# A nanobody against a halobacterial ArsR family regulator

The nanobody covered a partly acidic, partly nonpolar surface formed by helices and adjoining loops of its target, an ArsR family transcriptional regulator from Halobacteria.

Target sequence: MGDSEDSDDERDDTGKFTEKYPASAFLDALRNLGGAAGTADVADEIGCPQRTAYHRLSNLRDDGQIDSRQVGGAMLWVVENGG

Starting nanobody: QVQLQESGGGLVQAGGSLRLSCAASERTHSPPVFGWFRQGPGKEREFAAAIHWILGDTYYADSVKGRFTISRDNDKNTVYLQMNSLKPDDTAVYYCAARRSARGRDYPKEEDYAYWGQGTQVTVSS

Modelled complex:
């Protein structure tokens, strides 16, 4: 199974958007946005499609690195230590 | 809404150096892409350099590569343009600009920049 042209490794869970948008950038984007943000704002901050941001943020949540919350009917991604 | 304020312009002799700053007055976070544009006497405004805030990627016009360096200070919401080996042709008003979104790949395209500073004059004497 090799997707070597898209990325140098298979570090993310999908293998399709690793090299252009590393997972750590989505954490940094949340921090830059003040520790909480919606998917669209994160996508605009990185410069990726919203679907890409959703998948990466969901993976970070599933790994326990961030949370999500419903605030006023909107989903927010939240960095646990605020930072 | 973001307001941008340039500083650091002035008069410098050819071969000299100058460092421009662009402070983003605001709020809680920096725009995703910052750029520097310049407009010389009688010329159209042209791209000089840009930086992606989160990813750190930098982009330079050919005319300034190797002489100009764009950088950022995350804690101060400030972007810098270090200009070395200045030439009289670098004389221009330098504008800091920022994009609302990092989507799209043509960072030199000034039409994609939503926020603009008032500009700072750089004059390079021979």
């Amino acid at each position: 199974m090799g997707d070597s042209e898209d990325s140098d490794d298979e570090r993310d869970d999908t293998g399709k958007f690793t090299e252009k948008y590393p997972a750590s950038a989505f954490l940094d984007a949340l921090r830059n946005l003040g520790g909480a943000a919606g998917t669209a704002d994160v996508a605009d901050e990185i410069g990726c499609p919203q679907r890409t941001a959703y998948h990466r943020l969901s993976n970070l949540r599933d790994d326990g690195q961030i949370d999500s919350r419903q605030v006023g009917g909107a989903m927010l991604w939240v960095v646990e230590n605020g930072g | 809404q973001v307001q941008l304020q340039e500083s650091g312009g002035g008069l410098v002799q050819a071969g000299g150096s100058l460092r421009l700053s662009c402070a983003a007055s605001e709020r809680t976070h920096s725009p995703p892409v910052f750029g520097w544009f310049r407009q010389g006497p009688g010329k159209e405004r042209e791209f000089a350099a840009a930086i992606h805030w989160i990813l750190g990627d930098t982009y330079y016009a050919d005319s300034v590569k190797g002489r100009f360096t764009i950088s950022r200070d995350n804690d101060k919401n400030t972007v810098y343009l270090q200009m070395n080996s200045l030439k009289p042709d670098d004389t221009a008003v330098y504008y800091c600009a920022a994009r609302r979104s990092a989507r799209g790949r043509d960072y030199p395209k000034e039409e994609d920049y939503a926020y603009w500073g008032q500009g700072t004059q750089v004059t390079v004497s021979s």

Numbering runs sequentially along each chain rather than following an antibody scheme. All structures and effects were computed, not measured in experiments. Each mutant was built from, and compared with, the baseline, meaning the best design so far. Mutated positions always belong to the binder.

## The loops around target D44 to G47

The first mutant combined P to R at position 32 with R to E at position 103. P32 had rested on target E45, while R103 had formed a salt bridge with target D44 and a hydrogen bond to the C48 backbone. This variant was predicted to bind less strongly. No reliable pose emerged, but glutamate could plausibly have turned attraction to D44 into repulsion.

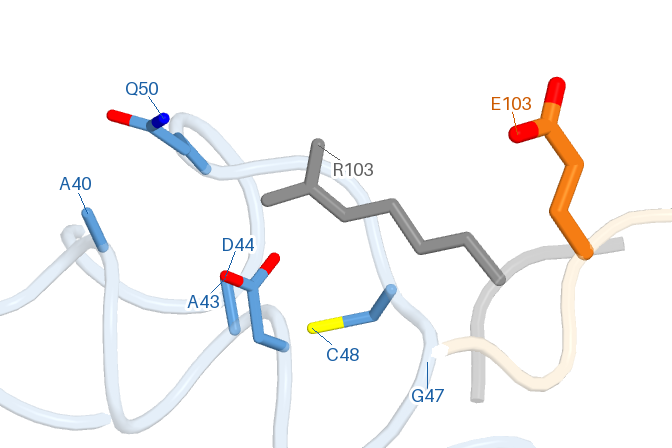
R to E at position 103 near target D44, G47 and C48, with the old side chain gray, the new one orange and the target blue. Only one of the repeated predictions is pictured each time, with dashes for its possible hydrogen bonds; the text counts only contacts that most of the models share.

Next came H to Y at position 52 and R to M at position 103. H52 had lain against target I46 and hydrogen-bonded to its backbone. With these in place, the target was predicted to be engaged worse than by the baseline. The pose was uncertain; methionine is long but has no charge to pair with D44.

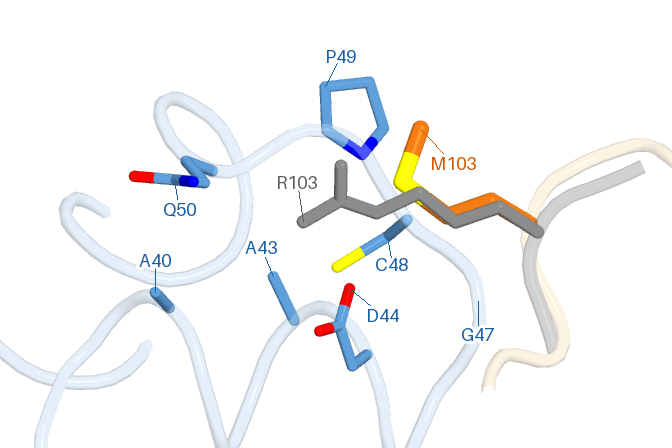
R to M at position 103, overlaid on the baseline pose near target D44, G47 and C48.

Another mutant carried L to Y at position 55, A to L at 102 and R to L at 105. L55 had grazed target K20, P22, A25 and I46, A102 had shared a backbone hydrogen bond with target D44, and R105 had no stable partner. These mutations were predicted to leave a poorer binder. Added bulk at 55 or 102 may have interfered, though no dependable pose showed this.

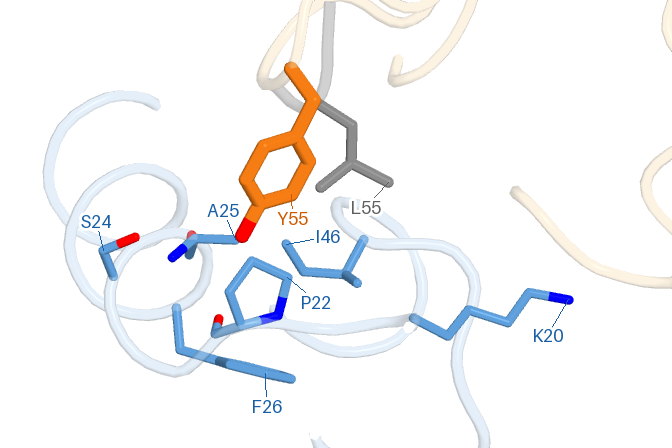
L to Y at position 55, overlaid on the baseline pose near target K20, P22, A25 and I46.

I to S at position 54 was joined by L to A at 55 and R to N at 105. I54 had sat against target A25, D28, A29 and I46, beside the lighter contacts of L55. Carrying these, the binder was impaired in predicted binding and could not be placed reliably. Shrinking both CDR2 side chains likely left the nonpolar patch less covered.

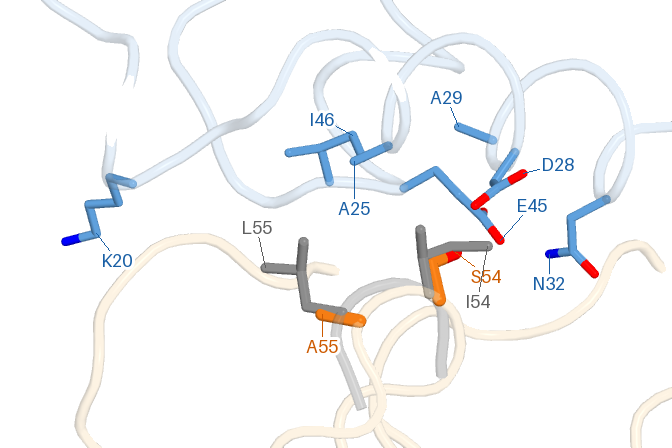
I to S at position 54 and L to A at 55, overlaid on the baseline pose near target A25, A29 and I46.

## CDR1 and its partner loops

H to Q at position 29 came with P to Y at 32 and R to T at 103. H29 had touched target N32 and L33, and the other two had met target E45 and D44. This variant was expected to bind less strongly. Its pose was unresolved, but threonine could not have kept the salt bridge.

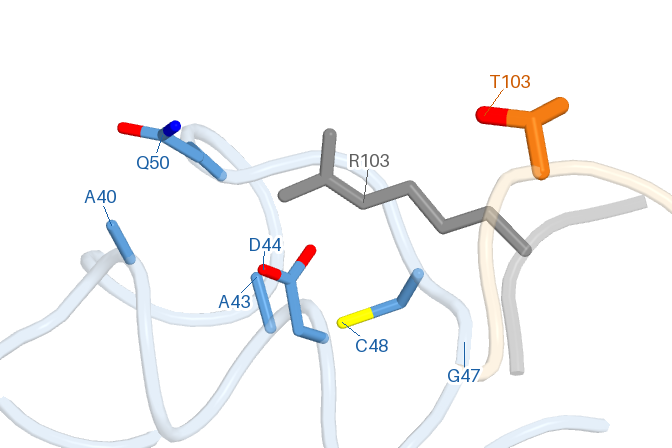
R to T at position 103, overlaid on the baseline pose near target D44 and G47.

The next mutant had T to E at position 28, P to I at 32 and R to P at 103. Unlike P32 and R103, T28 had made no lasting contact. The modelled target was engaged worse than by the baseline, with no trustworthy pose. Removing one proline and adding another may have reshaped the loops, besides costing the arginine's charge.

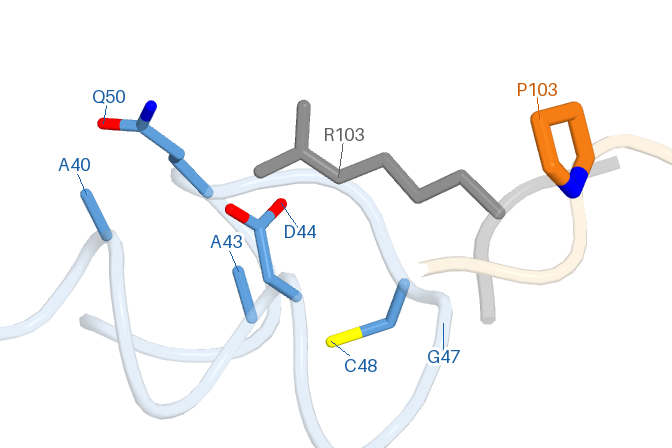
R to P at position 103, overlaid on the baseline pose near target D44 and G47.

S to T at position 30 was paired with A to T at 102. S30 had brushed target N32 and E45, and A102 had bonded to target D44 through its backbone. The pair was predicted to make a poorer binder. No clear pose was available to explain why, though branched threonine can restrict a loop's backbone.

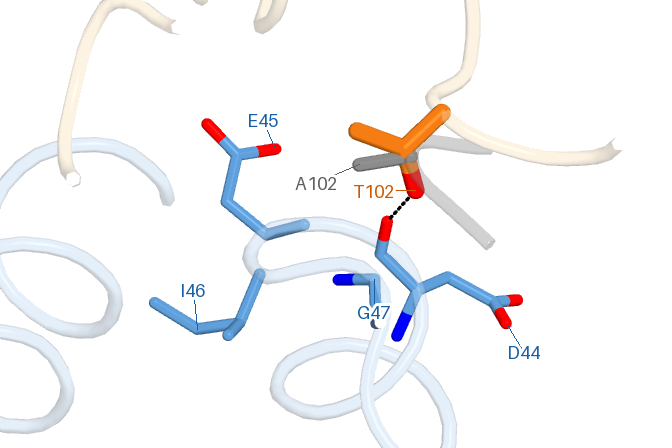
A to T at position 102, beside target D44 to G47.

H to Y at position 52 returned with S to K at 101 and R to Y at 103. H52 had contacted target I46, while S101 and R103 had both leaned on target D44. Computed binding was impaired, and the placement was doubtful. A lysine nearby evidently did not make up for the combined changes.

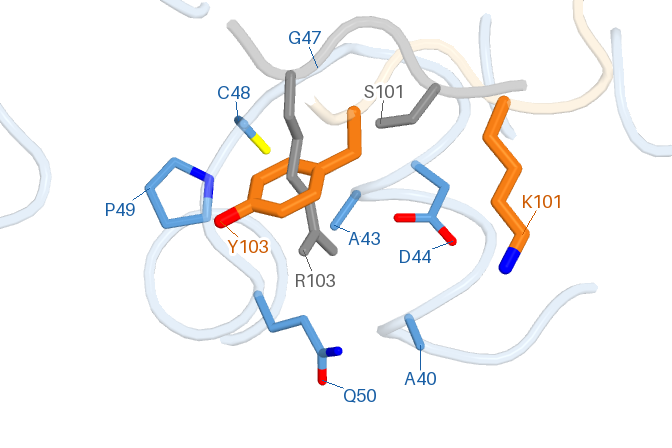
R to Y at position 103 and S to K at 101, near target A43, D44 and G47.

S to P at position 30 and S to R at 101 replaced the serines near target N32 and D44, respectively. This variant was predicted to bind less strongly. Without a settled pose, neither proline's rigidity nor arginine's bulk could be singled out.

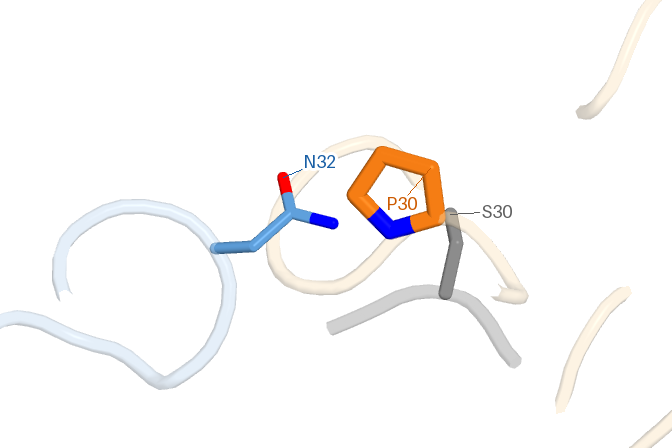
S to P at position 30, beside target N32.

H to F at position 29, I to G at 54 and S to M at 101 altered residues that had touched target N32, A29 and D44, respectively. The target was predicted to be engaged worse than by the baseline. No convincing pose formed, perhaps because glycine offered the nonpolar patch no side chain.

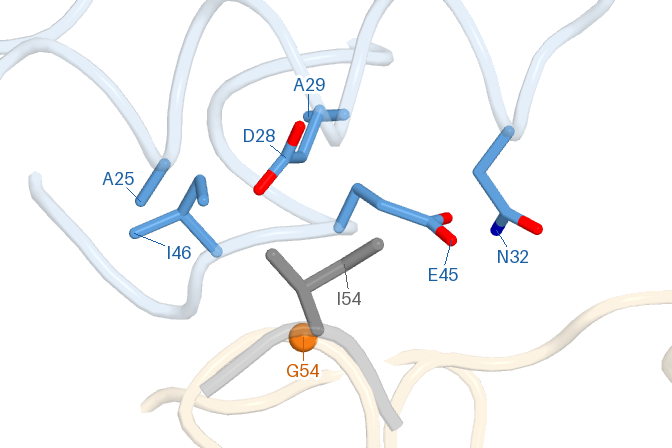
I to G at position 54, overlaid on the baseline pose near target A25, A29 and I46.

P to H at position 32, L to S at 55 and R to H at 103 changed the contacts with target E45, I46 and D44. They were predicted to leave a poorer binder, again of uncertain placement. Histidine, shorter and mostly neutral, was likely a weak substitute for arginine.

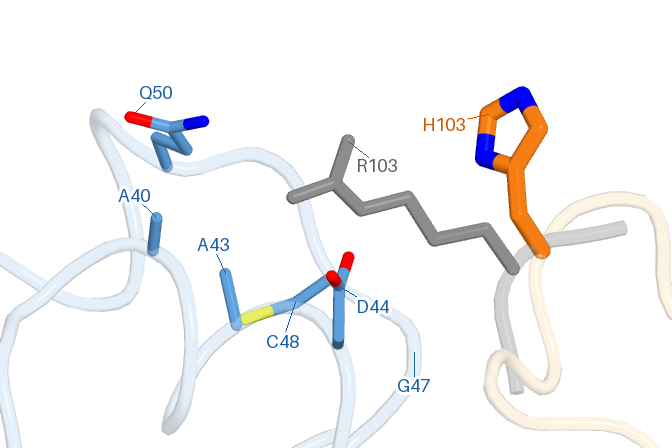
R to H at position 103, overlaid on the baseline pose near target D44 and G47.

## CDR2 and the flanks of the site

S to A at position 30 accompanied H to R at 52. S30 had only skimmed target N32 and E45, and H52 had bonded to the target's I46 backbone. Carrying these, the binder was greatly improved in predicted binding and became the baseline. A30 kept the light contacts, while R52 bonded to the target's G47 backbone. Binder L55 settled onto I46, S101 gained a hydrogen bond to D44, and R103 pressed against C48. Arginine's reach may have seated the loops better, although neither mutation was tested alone.

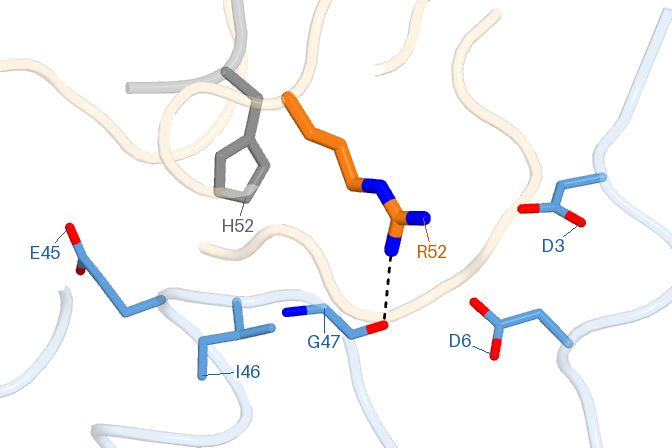
H to R at position 52, near target E45, I46 and G47.

Y to L at position 59 came with R to G at 105. Y59 had no persistent contact, whereas R105 now hydrogen-bonded to target Y21. This variant was predicted to bind more strongly, and both mutations were kept. The pose shifted: G105 lost the bond, but L59 lay against target D12, G15 and F17. That new packing, or a more flexible CDR3, may have outweighed the loss.

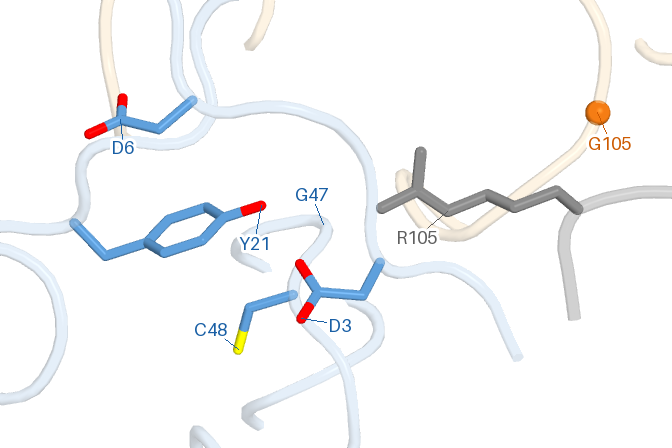
R to G at position 105, near target Y21, G47 and C48.

The following mutant carried L to V at position 59, S to D at 101 and Y to F at 107. L59 and Y107 had both touched target F17, and S101 had bonded to target D44. Predicted engagement was far worse than the baseline's. V59 and F107 lost steady contact, and D101 stayed against D44 without the hydrogen bond. Binder R52 regained its bond to G47 and I54 touched I46, but these apparently could not offset the losses.

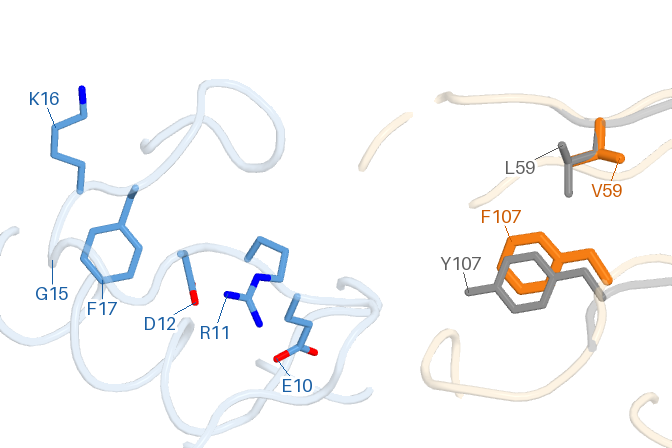
L to V at position 59 and Y to F at 107, near target D12, G15 and F17.

P to R at position 32 was then combined with R to Y at 103. P32 had rested on target E45, and R103 had spanned target A43, D44, G47 and C48. The prediction was a much poorer binder with no credible pose. Losing the D44 salt bridge was a plausible cause, though position 32 had also changed.

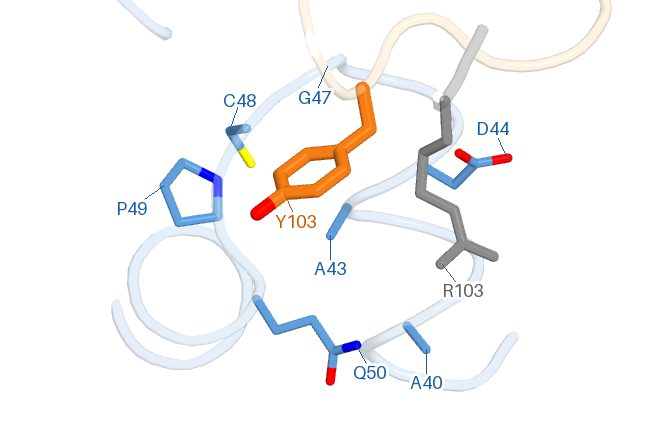
R to Y at position 103, near target A43, D44, G47 and C48.

## Position 54 and the helix face

P to F at position 32 joined I to V at 54 and L to I at 55. P32 had touched target E45; I54 had covered target A25, D28, A29, N32 and E45; and L55 had met target Y21 and I46. Modelled binding was severely impaired, and the pose was unreliable. The CDR2 mutations preserved nonpolar character, so shape, or the loss of proline, may have mattered.

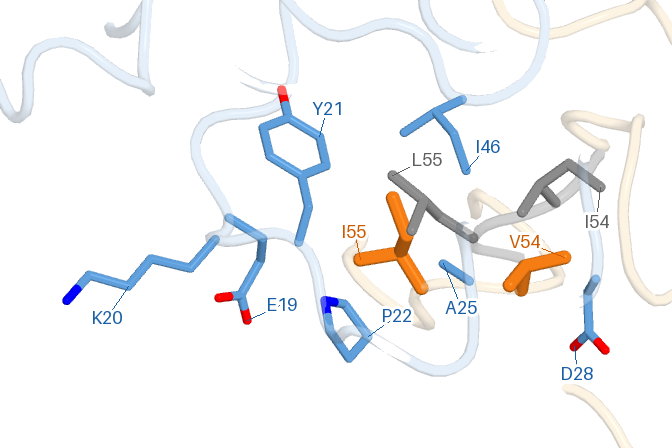
I to V at position 54 and L to I at 55, near target Y21, A25 and I46.

H to Y at position 29, I to F at 54 and S to D at 101 came next. H29 had touched target N32 and L33, I54 the helix face around A29, and S101 had bonded to D44. This variant was expected to bind more strongly and became the baseline. In a shifted pose, F54 covered target D28, A29, N32, E45 and I46, Y29 kept N32, and R52 bonded to G47. D101 lacked the serine's hydrogen bond, and R103 lost its packing on A43, G47 and C48. The broad phenyl ring may have compensated, but its contribution was not isolated.

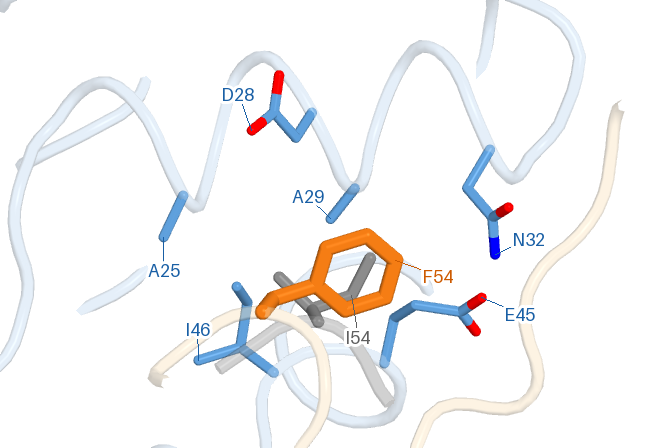
I to F at position 54, near target D28, A29, N32, E45 and I46.

T to S at position 28 was paired with F to L at 54. T28 had grazed target N32, and F54 had reached from target D28 to I46. The target was predicted to be engaged far worse. S28 made no stable contact, L54 retained only A29, E45 and I46, and binder A30 lost a backbone hydrogen bond to N32. Leucine was perhaps too small to span the patch.

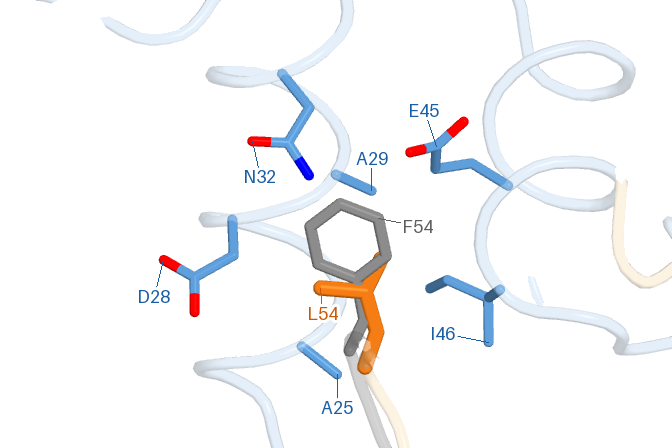
F to L at position 54, near target D28, A29, N32 and I46.

A to G at position 30 came with F to W at 54 and L to M at 55. A30 had bonded to target N32, F54 had covered the helix face, and L55 had touched target Y21 and I46. These were predicted to leave a much poorer binder, with no dependable pose. Tryptophan may have been too large, or glycine may have loosened CDR1.

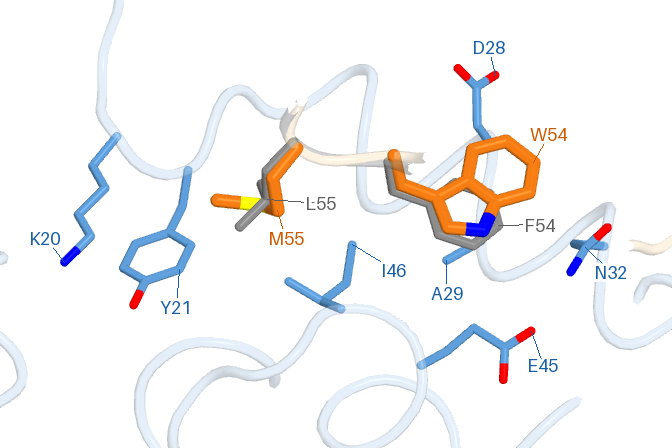
F to W at position 54 and L to M at 55, overlaid on the baseline pose near target Y21, A29 and I46.

## What the target wants

The best design carried Y29, A30, R52, F54, L59, D101 and G105. It was predicted to bind far better than the starting nanobody, with a confidently modelled interface.

Final nanobody: QVQLQESGGGLVQAGGSLRLSCAASERTYAPPVFGWFRQGPGKEREFAAAIRWFLGDTLYADSVKGRFTISRDNDKNTVYLQMNSLKPDDTAVYYCAARRDARGGDYPKEEDYAYWGQGTQVTVSS

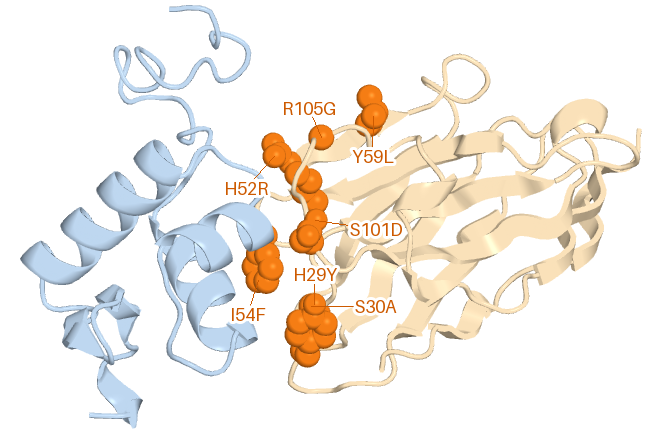
The final complex, with the target pale blue, the binder pale orange and side chains that differ from the start as orange spheres.

The predictions favored a nonpolar CDR2 center, with phenylalanine at 54 across target A29 and I46 and leucine at 55 against Y21 and I46. Arginine suited 52, bonding to the target's G47 backbone despite the like charge of K20 nearby. In CDR3, they favored arginine at 103 for the salt bridge to target D44, with alanine at 102 bonding to the same residue through its backbone. In CDR1, they favored proline at 32 against target E45, with Y29 and a small A30 meeting target N32.

Support for D101 was mixed, since it appeared in both a gain and a loss, and L59 was not among the final contacts. Because mutations always came in groups, the cautions remain inferences: the predictions argued against replacing P32, L55, A102 or R103, and against either shrinking or enlarging F54.